Q: The target is glutathione transferase from Synchytrium: MSTEVFTVTLGKEYGYVLLTAITMQIQMILTGAAIGSQRKKHGVKYPDMGSGRHAAKLTEAAWTEFNNYQRAHYNYVENITPVTVLLLTGGLFYPLVSAGLGVTYIVGRYVYSTGYTSSGANGRGIGAGILHIGDIGLLGVSVYGILHKVLGLF

The starting minibinder is: SKFMVKVMLLVLIPQIFDFLEQIVRIDYELEMEEADDEDADELEEEMEEVIERLRRSRDESLESVINW

A: Every structure and outcome here is a computed prediction, not a laboratory measurement.

Q: What happens when binder Ile16 goes to Met and Phe19 to Glu?

A: The design is predicted to bind far worse. Ile16 originally rests against target Leu30, and Phe19 against target Ala33 and Ala34, but the variant cannot be placed reliably. A charge probably suits that nonpolar patch poorly, though either swap could be responsible.

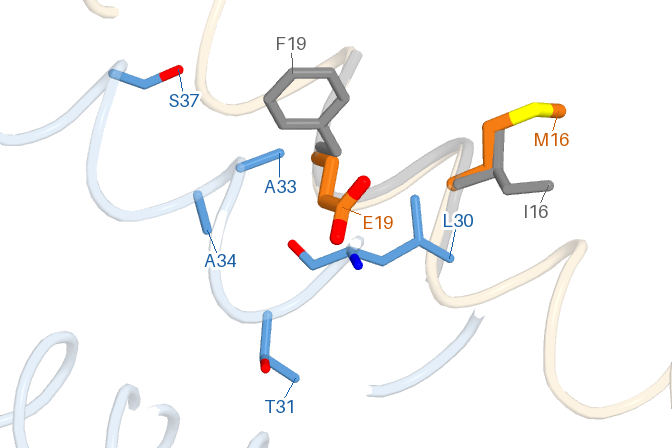
Ile16 to Met and Phe19 to Glu are overlaid on the earlier pose near target Leu30, Ala33 and Ala34, with old side chains gray, new ones orange and target residues blue. Here and below, any dashes link polar atoms that lie close in one sampled model; a bond that most other predictions lack is treated as absent in the text.

Q: What about binder Leu12 to Ile?

A: Predicted affinity hardly changes, so the starting design remains the running best. The similarly hydrophobic isoleucine keeps target Thr23 and Gln27 but misses Ile26, while binder Pro14 leaves target Tyr110.

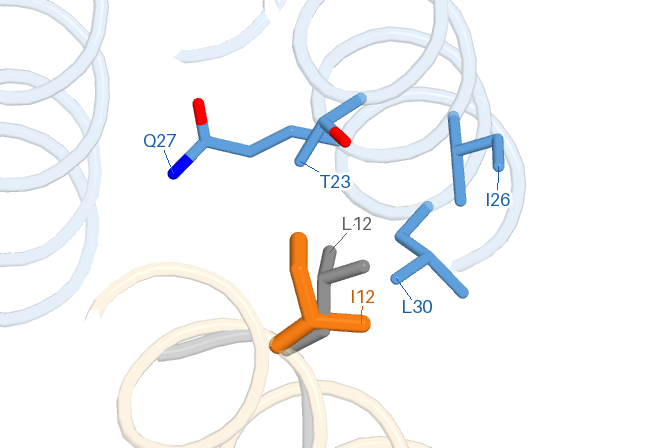
Leu12 to Ile is shown beside target Thr23, Ile26 and Gln27.

Q: And binder Asp18 to Glu with Leu30 to Gln?

A: The modelled interface holds level, and neither swap is kept. Neither acid at position 18 engages the target steadily, and glutamine only grazes target Lys40, which leucine lay against.

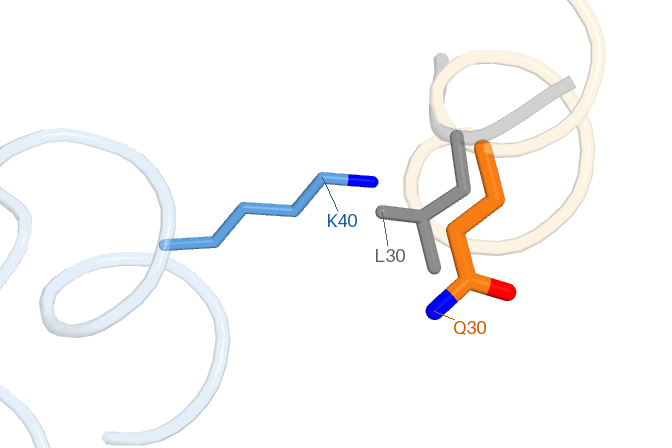
Leu30 to Gln appears near target Lys40, with the old binder overlaid on the new pose.

Q: How does binder Ile26 to Met fare?

A: It is predicted to bind about equally well, so isoleucine stays. Contacts with target Ser37, Lys40 and Lys41 dwindle to a light touch on Lys40, suggesting that this packing contributes little.

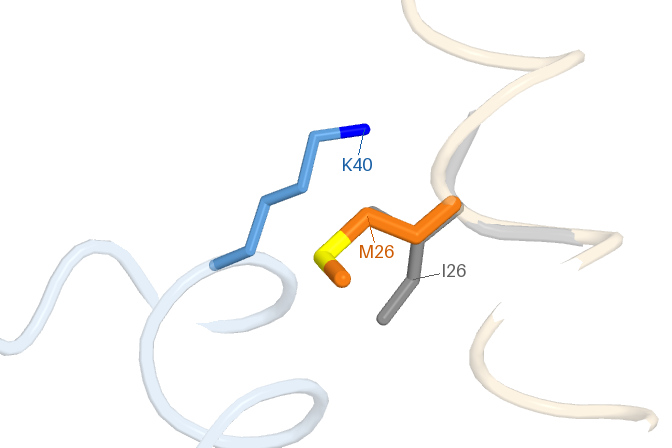
Ile26 to Met appears near target Lys40, with the old binder superimposed on the new pose.

Q: What comes of binder Glu29 to Asp with Leu30 to Tyr?

A: Expected affinity is much the same, and the running best stands. Asp29 forms a salt bridge to target Lys40, where glutamate had no steady partner, but tyrosine only brushes that lysine. Binder Pro14 and Ile26 lose target Tyr110 and Ser37, respectively, so gains and losses may cancel.

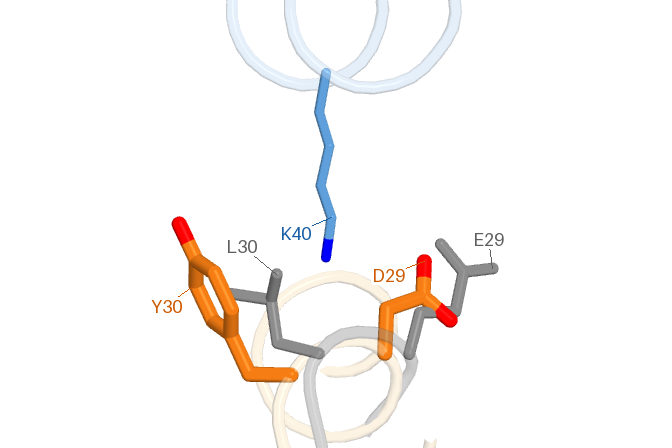
Glu29 to Asp and Leu30 to Tyr are drawn with target Lys40, the old binder overlaid on the new pose.

Q: What does binder Val11 to Leu do?

A: Predicted affinity decreases. Valine nestles among target Ile106, Val107 and Tyr110, whereas leucine keeps only Val107. Binder Met4 shifts from target Val103 to Tyr16, and binder Val5 and Leu12 lose target Tyr16 and Gln27, respectively. The longer side chain may nudge the helix out of position.

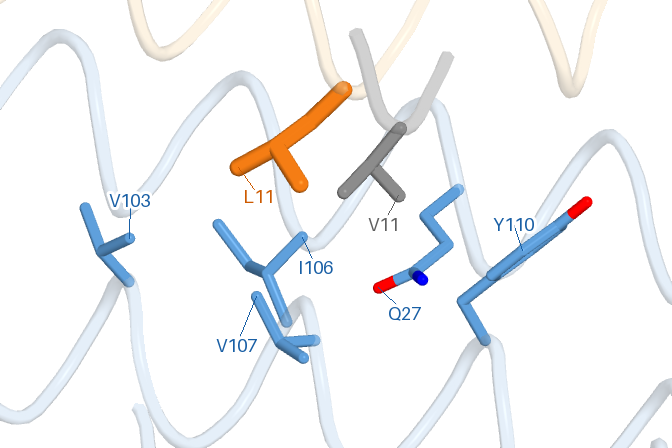
Val11 to Leu is shown among target Ile106, Val107 and Tyr110.

Q: Suppose binder Gln15 goes to Asp and Leu30 to Asp?

A: Predicted binding is about level, and neither is retained. Position 15 trades a hydrogen bond to target Gln27 and contact with Tyr110 for contact with target Leu30. Possibly compensating, binder Asp30 forms a salt bridge with target Lys40. Binder Gln22 also gains a hydrogen bond to the backbone of target Ser37, a residue that binder Ile26 leaves.

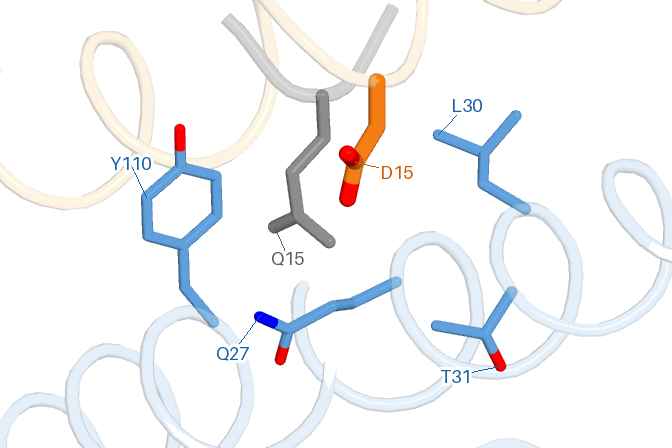
Gln15 to Asp is shown with target Gln27, Leu30 and Tyr110.

Q: And binder Gln22 to Asp?

A: The modelled interface is about as good, so glutamine remains. The shorter aspartate still meets target Ser37 but loses the hydrogen bond to target Ala34's backbone, which therefore seems dispensable. Binder Pro14 also slips off target Tyr110.

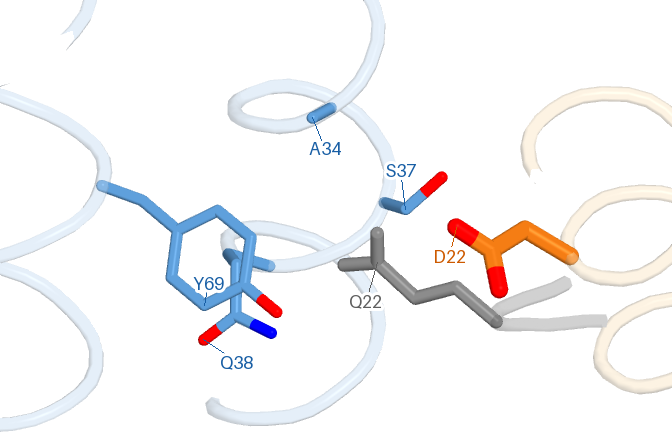
Gln22 to Asp is drawn beside target Ala34, Ser37 and Tyr69.

Q: What follows from binder Met8 to Ala?

A: It is expected to reduce affinity sharply. Methionine reaches among target Leu19, Thr20, Thr23, Val103 and Ile106, and with alanine no dependable binding arrangement emerges. A methyl group probably leaves this largely hydrophobic pocket unfilled.

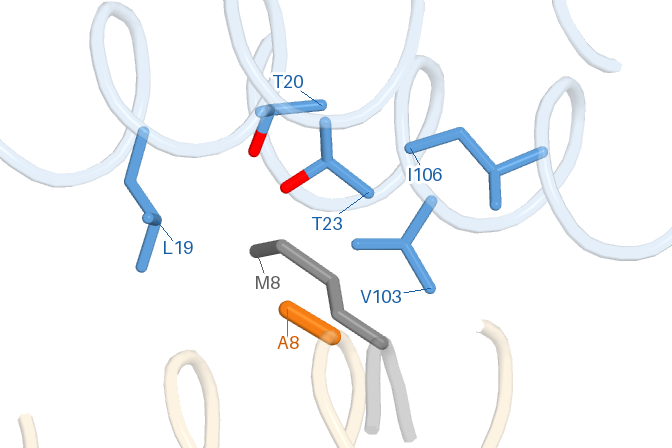
Met8 to Ala is shown amid target Leu19, Thr20, Thr23, Val103 and Ile106.

Q: How about binder Gln22 to Asn?

A: Predicted affinity barely moves, leaving the starting design as the running best. Asparagine loses the backbone hydrogen bond and merely skims target Ala33, Ala34 and Ser37. Elsewhere, binder Gln15 picks up target Leu30, and binder Glu33 forms a salt bridge with target Lys40.

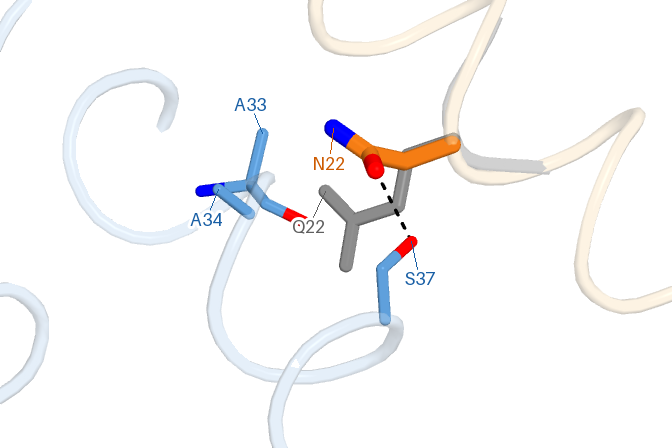
Gln22 to Asn appears by target Ala33, Ala34 and Ser37, with the old binder overlaid on the new pose.

Q: The next step pairs binder Val24 to Ala with Ile26 to Val. What happens?

A: The design is predicted to bind better and becomes the running best. Position 24 has no stable target contact either way, while Val26 keeps target Lys40 and Lys41 but loses Ser37. These contacts do not explain the gain, and neither swap can be credited alone.

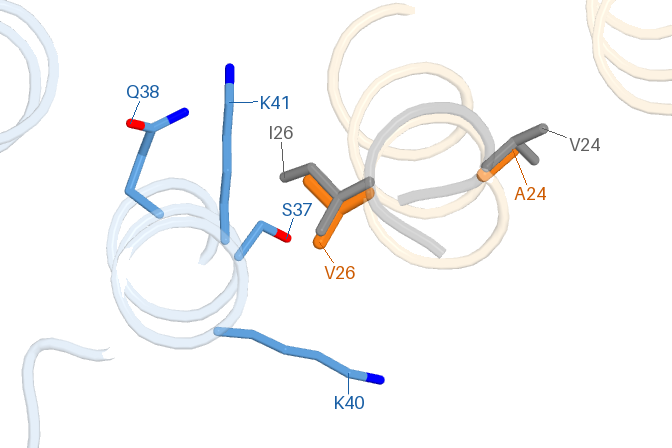
Val24 to Ala and Ile26 to Val are drawn with target Ser37, Lys40 and Lys41.

Q: On that design, what about binder Met8 to Thr with Gln15 to Tyr?

A: Predicted affinity decreases steeply. Met8 previously filled its pocket while Gln15 engaged target Gln27 and Tyr110, but the variant has no trustworthy placement. Threonine, like alanine, may be too short, although this step cannot separate the swaps.

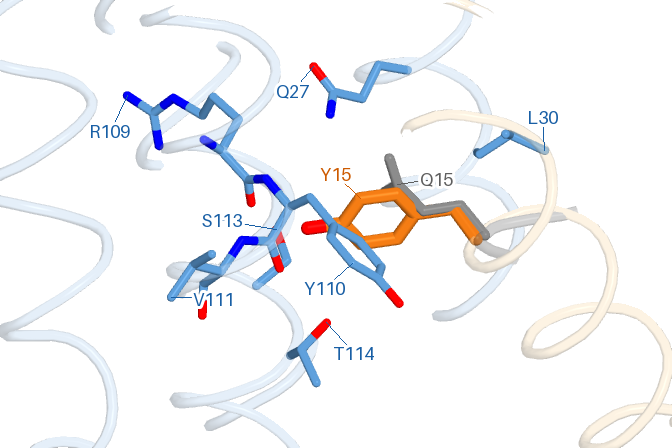
Gln15 to Tyr is overlaid on the earlier pose near target Gln27, Leu30 and Tyr110.

Q: And binder Gln15 to Tyr by itself?

A: The modelled interface deteriorates greatly. Tyrosine keeps the hydrogen bond to target Gln27, reaches target Leu30 and Thr31, and hydrogen bonds to the backbone of target Arg109 and Tyr110. However, binder Met8, Ile16 and Phe19 lose target Ile106, Leu30 and Ala34, respectively. Since the smaller aspartate is tolerated in a paired step, the ring's bulk may be prying neighboring packing apart.

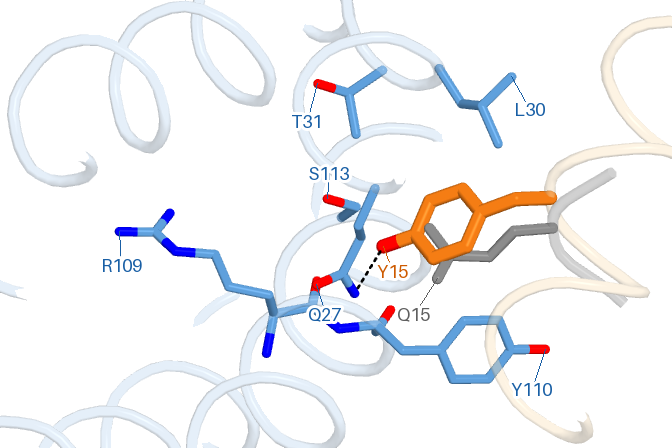
Gln15 to Tyr is shown among target Gln27, Leu30, Thr31, Arg109 and Tyr110.

Q: What does binder Ile23 to Glu do?

A: It is expected to enhance affinity, and it joins the running best. Isoleucine scarcely reaches target Ser37, whereas glutamate hydrogen bonds to it and forms a salt bridge with target Lys40. Binder Gln22 also exchanges packing against target Ala34 for hydrogen bonds to target Ser37 and Tyr69. An acid seems a better match for this polar, positively charged patch.

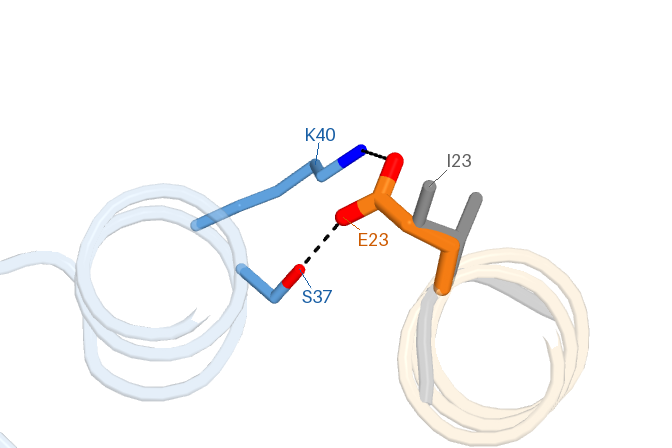
Ile23 to Glu is drawn beside target Ser37 and Lys40.

Q: How does binder Met4 to Phe fare?

A: It is predicted to bind worse, so methionine stays. The ring keeps target Ala99 and Val103 and adds Tyr16, but gives up Leu96 and Gly100. Although binder Asp18 gains a hydrogen bond to target Tyr110, binder Val5 loses target Tyr16, and binder Val11 loses target Val107 and Tyr110. A rigid ring may conform less well than a flexible chain.

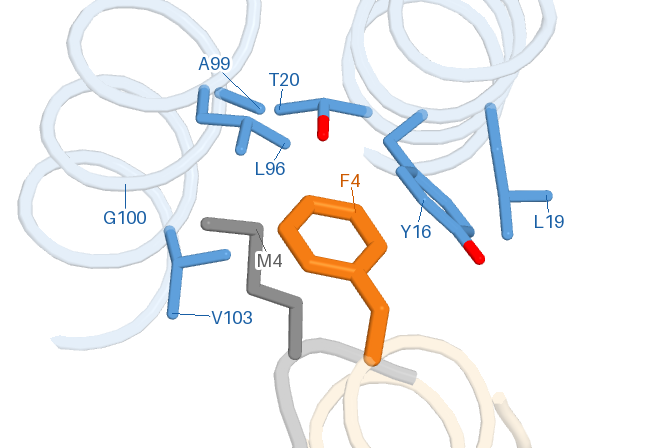
Met4 to Phe is shown with target Tyr16, Leu96, Ala99 and Val103.

Q: And binder Pro14 to Leu?

A: The modelled interface improves, and the swap is kept. Both residues lie against target Tyr110, which now also hydrogen bonds to binder Asp18, while binder Met4 and Val11 lose target Leu96 and Val107, respectively. Proline cannot donate a backbone hydrogen bond, so replacing it may make the helix more regular.

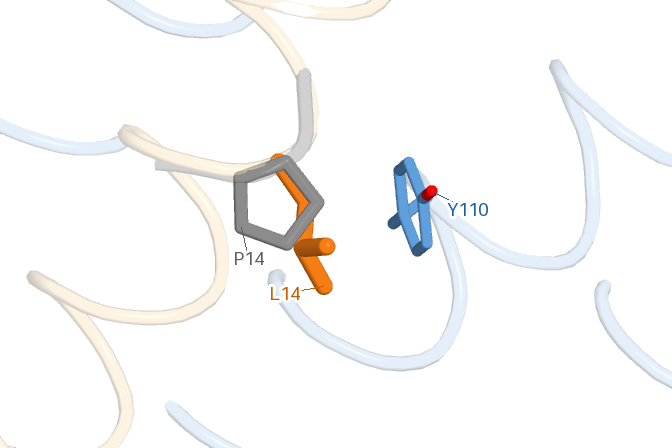
Pro14 to Leu is drawn next to target Tyr110.

Q: Which design is best overall?

A: The one carrying Pro14 to Leu, Ile23 to Glu, Val24 to Ala and Ile26 to Val, which is predicted to bind far better than the start: SKFMVKVMLLVLILQIFDFLEQEARVDYELEMEEADDEDADELEEEMEEVIERLRRSRDESLESVINW

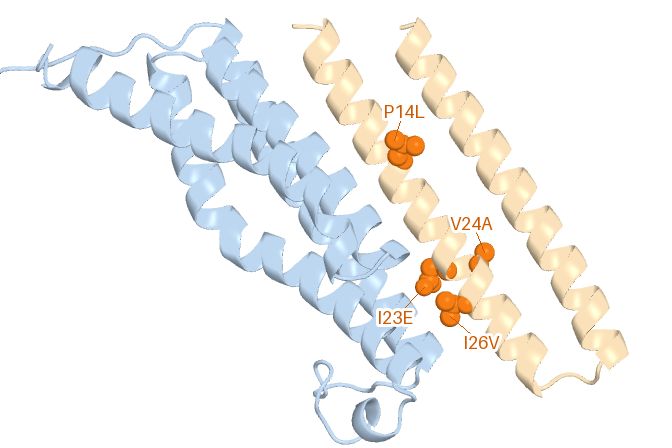
The final complex shows the target in pale blue and the binder in pale orange, with changed side chains as orange spheres.

Q: What does this target want from a binder?

A: The predictions favor a helix with a hydrophobic stretch followed by a polar one. Binder Met8 appears to be the anchor, flanked by flexible Met4 and compact Val11, with nonpolar residues at 12, 16 and 19. Near target Tyr110, they prefer leucine to proline at binder position 14, and a modest polar side chain at 15. Near target Ser37 and Lys40, they favor binder Glu23, with Asp27 also pairing with the lysine. Binder Ala24 and Val26 help as a pair, while positions 22 and 30 seem permissive.

They disfavor shortening binder residue 8, adding bulk at 4, 11 or 15, and combining Met16 with Glu19.